Designing a minibinder against a Fibrobacteraceae metallophosphoesterase

The target is a metallophosphoesterase from Fibrobacteraceae: MKRSLFIGDVHGCYKELVQIIEDFGFVKGSDTIYQTGDMINKGPHVLKCIELTQELGIQCVLGNHEARLLKTLDTPKIKWTEKERERLKRITNIDYVYSVISKWPLWIDTPEALLVHAGIEPYKDKLEDMNPDVLLSVRLWDNQPWFKQVEWPKKIVFGHWAKKGLVKLPGFIGLDSGCVYGKALTAWCPEEDRFYTVQAQKVYSEINEYAYSSLS

The starting binder: MKKLSPEQNLELTKVVVEADEKEDDDGEKAKFINKKLKEKAEENPELYEPILEFFQYYIPSLF

Here is the predicted structure of the unmutated complex.
Amino acid sequence: MKRSLFIGDVHGCYKELVQIIEDFGFVKGSDTIYQTGDMINKGPHVLKCIELTQELGIQCVLGNHEARLLKTLDTPKIKWTEKERERLKRITNIDYVYSVISKWPLWIDTPEALLVHAGIEPYKDKLEDMNPDVLLSVRLWDNQPWFKQVEWPKKIVFGHWAKKGLVKLPGFIGLDSGCVYGKALTAWCPEEDRFYTVQAQKVYSEINEYAYSSLS
Amino acid sequence: MKKLSPEQNLELTKVVVEADEKEDDDGEKAKFINKKLKEKAEENPELYEPILEFFQYYIPSLF
């Protein structure tokens, strides 16, 4: 029986990524793995995660972290800001990483679900007409989560919104459960109607929760 | 709170993307967004004042 597994945001959490694939019992050549993007940045083993995508044929959508990296690398080096140069130093074997992630699409329309990194643009019915910034970065639309504003003919699986965490609603499955922040990596198998969860081994990156108090 | 138009939601999204490009820290992103929206509201208050009010009310939910 062919199965699919949809994995949430990884951010270099290689040990958790390997563990959730092992827990699933992945059968190469039979099963398919999809992933929400944001494989890179924040966590410790980005290159190993990228290499694993190629080894196992993991089908990833582009996350906002990958899109940002591609935009920088597609810009002439003389125009790079100091921040951009600092970010690039953190990526091992950047030419290889670029060669892999530059092929990742903004969405994957699978038989079981539409996969997108963040969400889709309300009031549009063709993905190719939607603004990529929305697909990569949306959280709120108007005064509601983007998914409260959308009707779509199949389930939408997404990540990106770590602070919202796991979302299990009719038609919407949010899989960014904040692994890199010390919480969990979450995946969904639609054929089994089953969620897989691997607890993060530690806090790899911290969220600055006090930043909002300084805006007034 | 008054609803944002589709155009206003897209404009906020674009400012969030710009902040993501400029900053890594969520607090610094929020400061950048707030400053940018204030600047835009001085230039076009009808479009951006509702966006700025929306952002300031929902900041915890955006990150």
């Amino acid at each position: 029986m062919k199965r699919s597994l949809f994995i949430g945001d990884v951010h270099g959490c290689y040990k958790e990524l390997v563990q959730i694939i092992e827990d699933f019992g992945f059968v190469k050549g039979s099963d398919t793995i999809y992933q929400t993007g944001d494989m890179i940045n924040k966590g410790p083993h980005v290159l190993k995660c990228i290499e694993l995508t190629q080894e196992l044929g993991i089908q990833c959508v582009l996350g906002n972290h990958e899109a940002r990296l591609l935009k920088t690398l597609d810009t002439p080096k003389i125009k790079w800001t100091e921040k951009e140069r600092e970010r690039l130093k953190r990526i091992t074997n950047i030419d290889y990483v670029y060669s892999v992630i530059s092929k990742w699409p903004l969405w994957i329309d699978t038989p079981e679900a539409l996969l997108v990194h963040a969400g889709i643009e309300p009031y549009k019915d063709k993905l190719e007409d939607m603004n990529p910034d929305v697909l990569l970065s949306v959280r709120l639309w108007d005064n509601q989560p983007w998914f409260k504003q959308v009707e779509w003919p199949k389930k939408i699986v997404f990540g990106h919104w770590a602070k919202k965490g796991l979302v299990k609603l009719p038609g919407f499955i949010g899989l960014d459960s904040g692994c890199v922040y010390g919480k969990a990596l979450t995946a969904w198998c639609p054929e089994e109607d089953r969620f897989y969860t691997v607890q993060a081994q530690k806090v790899y990156s911290e969220i600055n929760e006090y930043a909002y108090s300084s805006l007034s | 709170m008054k609803k944002l138009s589709p155009e206003q939601n897209l404009e906020l999204t674009k400012v969030v993307v710009e902040a993501d490009e400029k900053e890594d820290d969520d607090g610094e992103k929020a400061k950048f967004i707030n400053k940018k929206l204030k600047e835009k509201a001085e230039e076009n208050p009808e479009l951006y004042e509702p966006i700025l009010e929306f952002f300031q009310y929902y900041i915890p939910s955006l990150f």

All structures and binding effects described here are computed predictions, not laboratory measurements.

Q: The first trial makes the swaps K31E and Y58N. Binder K31 grazes target S214 and L215, while Y58 rests on target L140 and N143. What happens?

A: Predicted affinity is about unchanged, so the starting binder remains the current lead. E31 hydrogen-bonds to target Y210, and N58 keeps target L140 while hydrogen-bonding to N143. The new bonds may offset the loss of the ring.

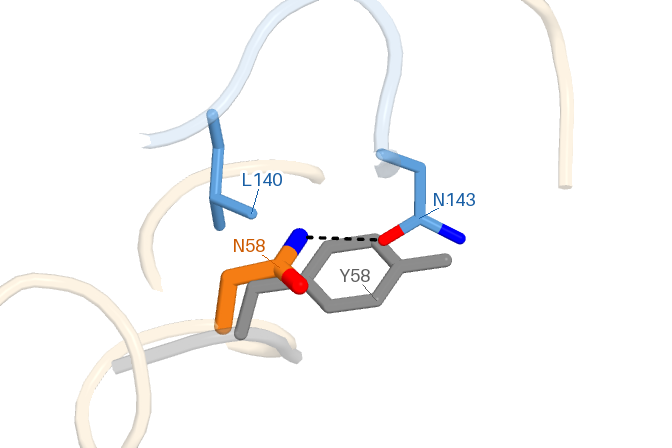
Y58N beside target L140 and N143, with the old side chain gray, the new one orange and target residues blue. These views use one predicted model apiece and draw its polar contacts as dashes; the text follows the consensus of the predictions, so the two can differ.

Q: Binder D26 has no lasting target contact, and S61 lies against target L140, its backbone bonded to W161. How do D26L and S61I fare?

A: The modelled interaction gets much weaker. L26 only brushes target I207, and I61 repeats the serine's contacts. The pair may add greasy surface without burying it.

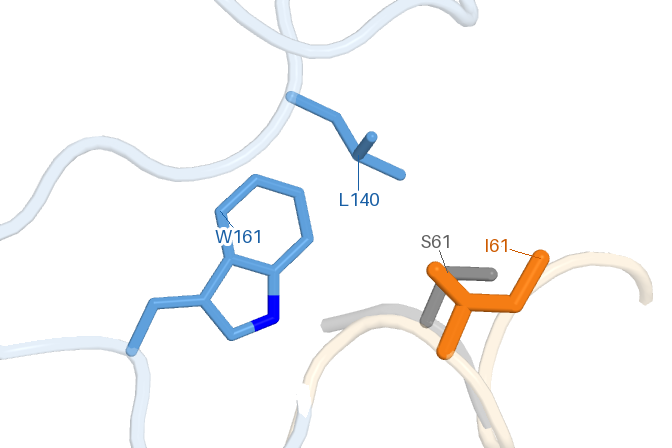
S61I with target L140 and W161.

Q: What about K3Y and V17F, where the binder's lysine leans on target D142 and its valine on target D133?

A: This design scores below the current lead. Y3 stays on D142, and F17 adds target L136 and S137, but binder L10 loses target W141 and T13 loses target D133. The bulky phenylalanine may lever the first helix away.

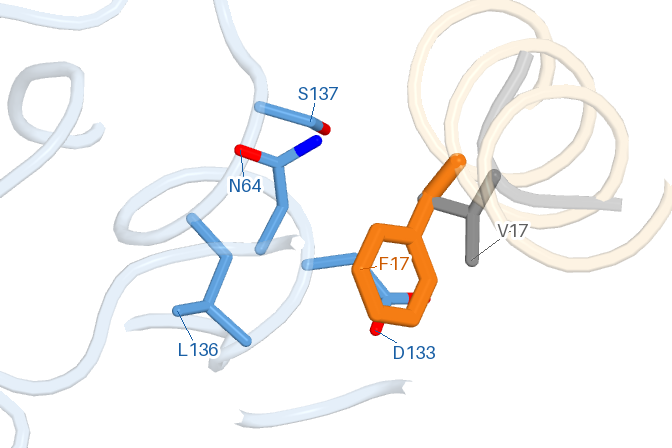
V17F among target N64, D133, L136 and S137.

Q: Binder I59 sits against target Y212 and L215, and the terminal F63 skims target R139, W161 and K163. What do I59V and F63P do?

A: They are predicted to diminish binding. V59 meets target A211 and Y212, P63 finds no steady partner, and binder Y58 and L62 both leave target L140. Smaller side chains, or proline's rigidity, may unseat the binder's tail.

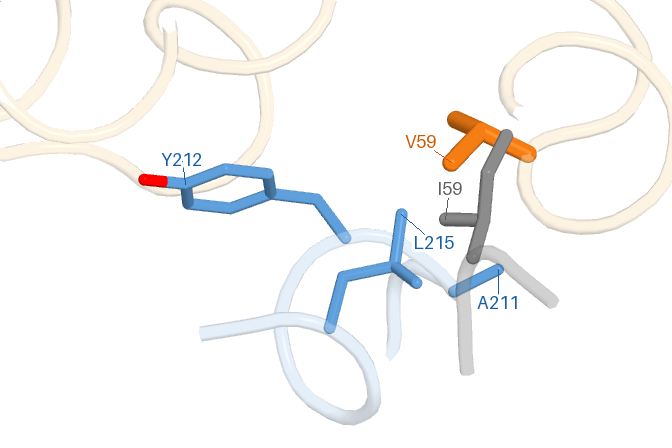
I59V near target A211, Y212 and L215.

Q: E23D and A30G each remove one carbon. Binder E23 lightly touches target R68 and R87, and A30 grazes target L215. How does the design respond?

A: Predicted affinity decreases sharply. D23 keeps the same faint contacts, G30 brushes target Y210, and binder T13 loses target V134. These contacts hardly explain the drop, though glycine may destabilize the second helix.

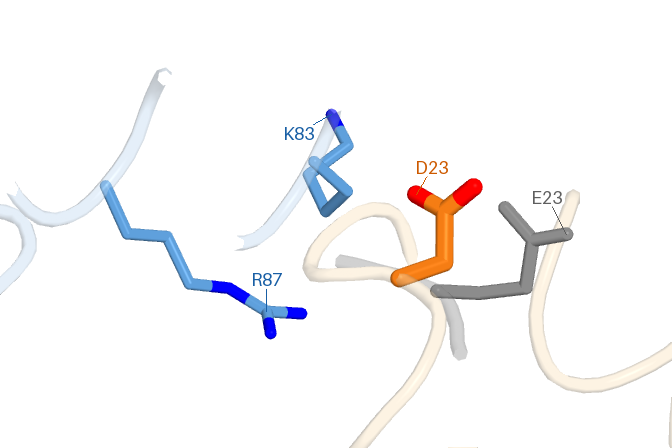
E23D with target K83 and R87.

Q: Binder K3 rests on target D142, and the loop residue D24 forms salt bridges with target R68 and R87. What follows from K3R and D24Y?

A: The variant scores far below the current lead and cannot be placed reliably on the target. Arginine preserves the charge at position 3, so losing the acid that faces the target's arginines is the likelier cause.

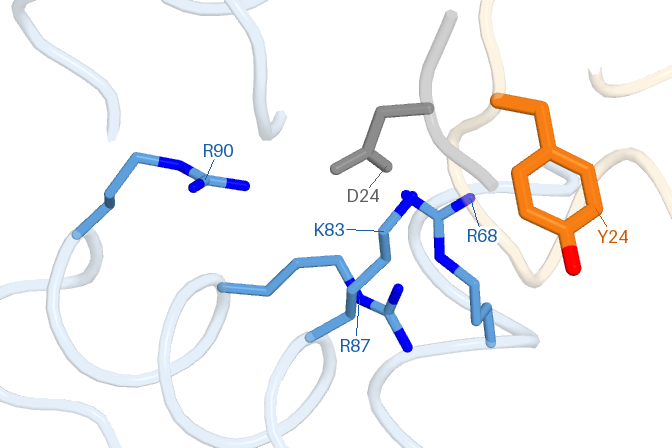
D24Y among target R68, K83, R87 and R90.

Q: The backbone of binder D20 hydrogen-bonds to target R68, and F55 just reaches target L215. How do D20V and F55H compare?

A: The modelled interaction becomes far weaker. V20 retains the backbone bond and H55 settles against target Y212 and L215, but binder L10 comes off target W141, and T13 off target D133 and V134. A loosened first helix may outweigh the local gain.

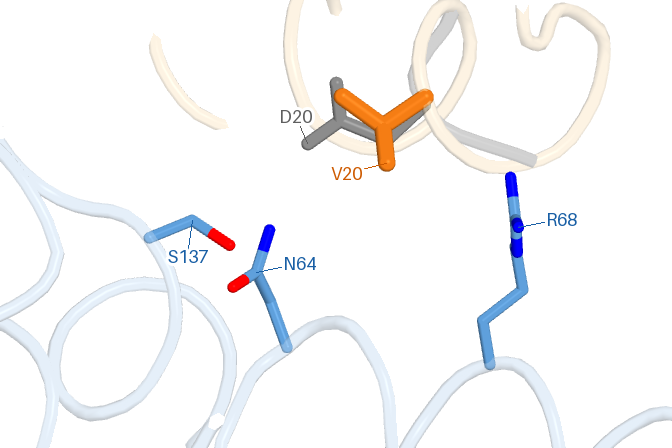
D20V near target N64, R68 and S137.

Q: Binder T13 lies on target D133 and V134, while S61 touches target L140 and bonds through its backbone to W161. What comes of T13I with S61T?

A: Predicted affinity increases, and this design becomes the current lead. I13 contacts target D133, V138 and W141, and T61 keeps the backbone bond. Binder D24 also gains salt bridges to target K83 and R90. Isoleucine probably suits the nonpolar valine and tryptophan better than threonine does, although neither swap is tested alone.

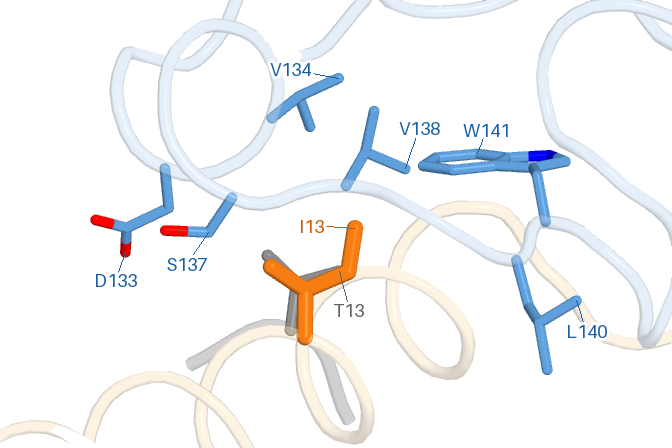
T13I among target D133, V134, S137, V138, L140 and W141.

Q: Next are M1N and D26F. Binder M1 leans on target N143, and D26 skims target Y181 and N208. Which way does the prediction move?

A: The pair is predicted to diminish binding greatly, and no dependable pose emerges. Both hydrophobic replacements of D26 accompany large losses, perhaps because aspartate stabilizes the start of the second helix, but each comes with another swap.

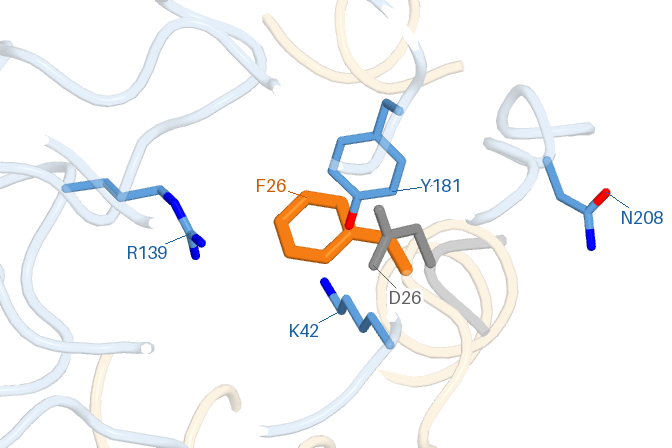
D26F laid onto the earlier design's pose, with target K42, R139, Y181 and N208.

Q: Binder L10 contacts target N131 and W141, and Q56 grazes target L215. What if both become isoleucine, as L10I and Q56I?

A: The modelled interaction gets stronger, and both swaps join the current lead. I10 stays on W141, while I56 has no steady partner. Binder P6 now meets target Y123, and E21 lies against target R68 and K71, so the gain may reflect a subtle reseating of the first helix.

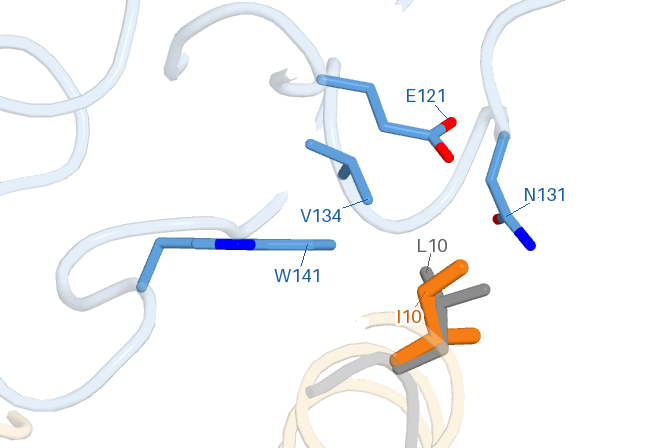
L10I with target E121, N131, V134 and W141.

Q: The backbone of binder L4 bonds to target D142, and I13 nestles against target D133, V138 and W141. What is the effect of L4F and I13K?

A: Predicted affinity decreases steeply, with no trustworthy pose to inspect. Lysine could in principle pair with D133, but putting a charge against V138 and W141 probably costs more.

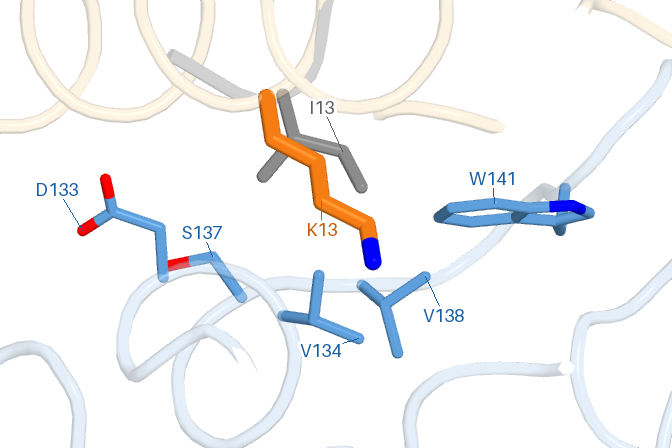
I13K laid onto the earlier design's pose, with target D133, V134, S137, V138 and W141.

Q: Binder E23 makes a backbone hydrogen bond to target R87, and F54 covers target L140 and N143. How do E23P and F54L perform?

A: They score far below the current lead. P23 makes no stable contact, L54 scarcely reaches N143, and binder D20 loses its bond to target R68. Proline may distort the loop, and leucine may be too small to replace the ring.

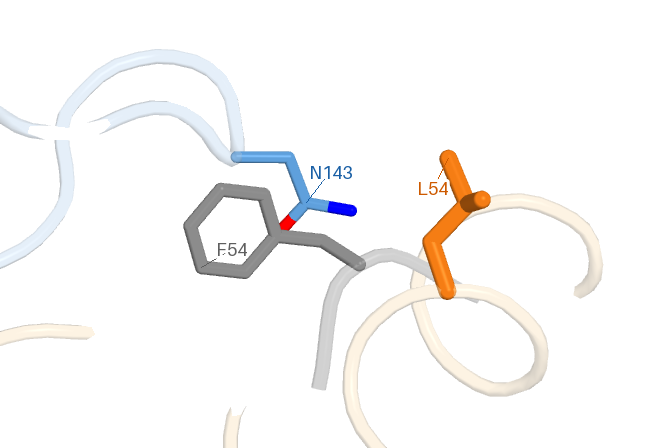
F54L beside target N143, with the old binder laid onto the new pose.

Q: Binder K3 now forms a salt bridge with target D142, and I10 rests on target W141. Where do K3H and I10A take the design?

A: The modelled interaction gets weaker. H3 trades the salt bridge for a hydrogen bond, and A10 only brushes target N131 and W141. Lost charge pairing and thinner cover on the tryptophan could both contribute.

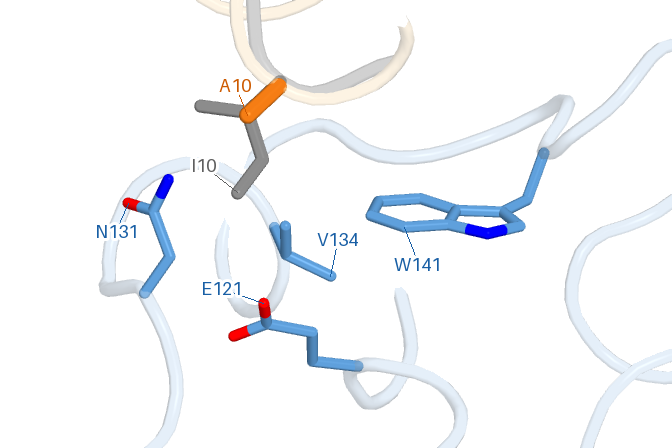
I10A with target E121, N131, V134 and W141.

Q: What about P6V and F63Y, given that binder P6 lies against target Y123 and F63 grazes target R139 and K163?

A: Predicted affinity decreases. V6 contacts target W141 instead, and Y63 adds only faint contacts with target E209 and Y210. Binder D20 and E23 lose their backbone bonds to target R87, suggesting that changes near the ends disturb the middle.

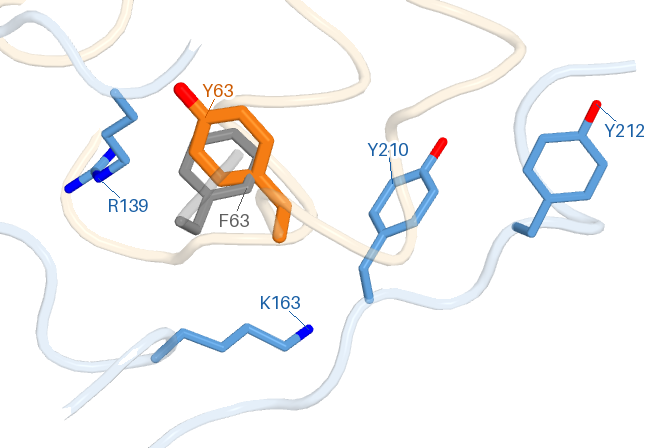
F63Y near target R139, K163, Y210 and Y212.

Q: Binder N9 sits on target W141 and hydrogen-bonds to the backbone of D142, while K38 has no steady partner. What do N9V and K38Y bring?

A: They are predicted to diminish binding substantially. V9 still touches W141, but its side chain cannot hydrogen-bond, and Y38 finds no lasting contact. The pose shifts and binder I13 leaves target W141, so the asparagine probably helps hold the helix in register.

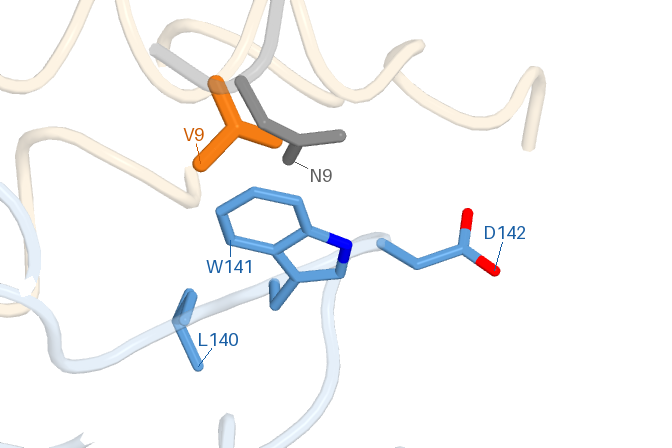
N9V beside target L140, W141 and D142.

Q: Neither L52 nor Y57, both in the binder's third helix, touches the target consistently. What happens with L52E and Y57L?

A: The pair is predicted to boost binding and is carried into the current lead. E52 lies along target S214 and L215, hydrogen-bonding to the L215 backbone, and L57 meets target N143. The backbone of binder P50 also bonds to N143. Engaging more of this helix plausibly explains the gain, though the two swaps cannot be separated.

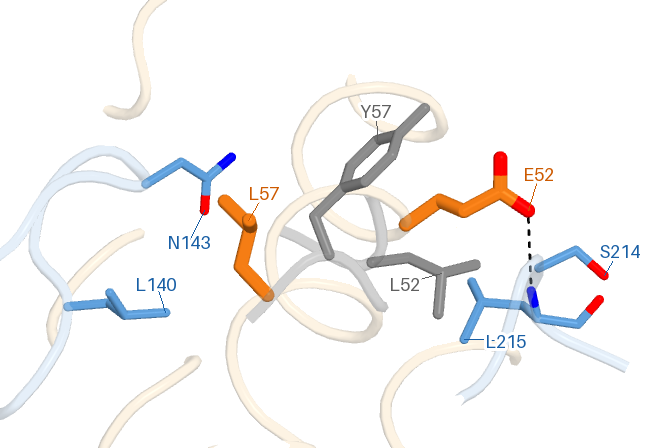
Y57L and L52E with target L140, N143, S214 and L215, the old binder laid onto the new pose.

Q: Binder D20 now bonds through its backbone to target R68 and R87, and F55 fits against target Y212, S214 and L215. How do D20P and F55W fare?

A: The result scores below the current lead. Both new residues keep the same partners, so the contacts offer no clear explanation. Proline may strain the first helix, or tryptophan may fit less comfortably.

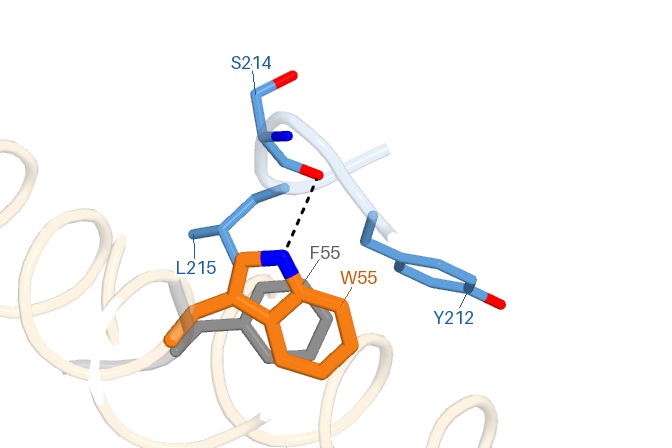
F55W against target Y212, S214 and L215.

Q: Binder N34 hydrogen-bonds to the backbone of target S216, and F63 now nestles among target A162, K163, Y181 and I207. What follows from N34V and F63K?

A: The modelled interaction gets much weaker. V34 touches target L215 but gives up the hydrogen bond, and K63 keeps only K163 and I207. Besides losing the aromatic contact with Y181, the new lysine may be repelled by target K163.

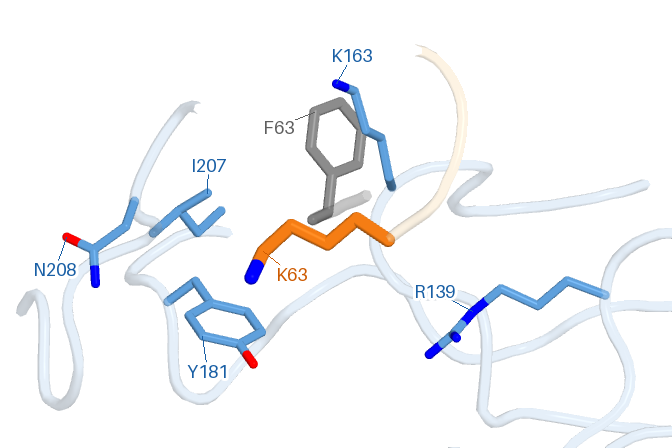
F63K with target R139, K163, Y181, I207 and N208, the old binder laid onto the new pose.

The best design overall carries L10I, T13I, L52E, Q56I, Y57L and S61T. It scores far above the start, and its interface is predicted with confidence: MKKLSPEQNIELIKVVVEADEKEDDDGEKAKFINKKLKEKAEENPELYEPIEEFFILYIPTLF

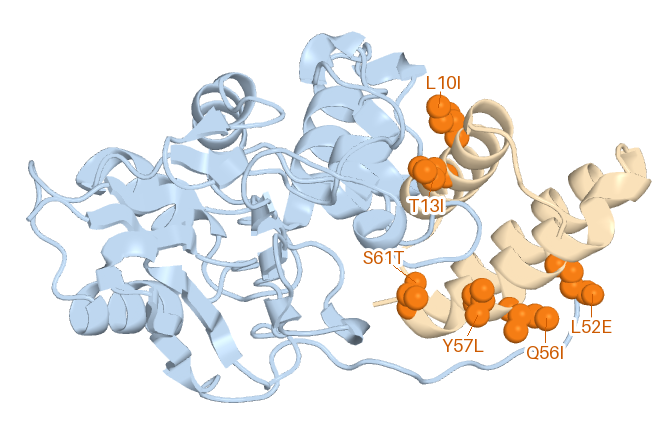
The whole final complex, with the target pale blue, the binder pale orange and side chains that differ from the start as orange spheres.

Because every swap comes paired, what this target wants at any one position is an inference. On the binder's first helix, the predictions favor isoleucines at 10 and 13 against target W141, with I13 also reaching target V138. Nearby, they favor an asparagine at binder position 9 to bond with the backbone of target D142, and a lysine at 3 beside that same acid. Binder E21 and D24 supply negative charge for the target's basic patch of K71, R68, R87 and R90.

Further along the binder, the predictions favor F54 on target L140, L57 on target N143, F55 and I59 around target Y212, and F63 beside target Y181 and I207. Polar side chains complete the interface: binder N34 and E52 bond to the backbone of the target's tail, and binder T61 to target R139.

The predictions disfavor designs that put a charge at binder position 13 or 63, replace D24 or D26 with a bulky uncharged residue, or trade N9 or N34 for valine. They also lean against shrinking the nonpolar side chains at 10, 54 and 59, and against glycine at 30 or proline at 20, 23 or 63.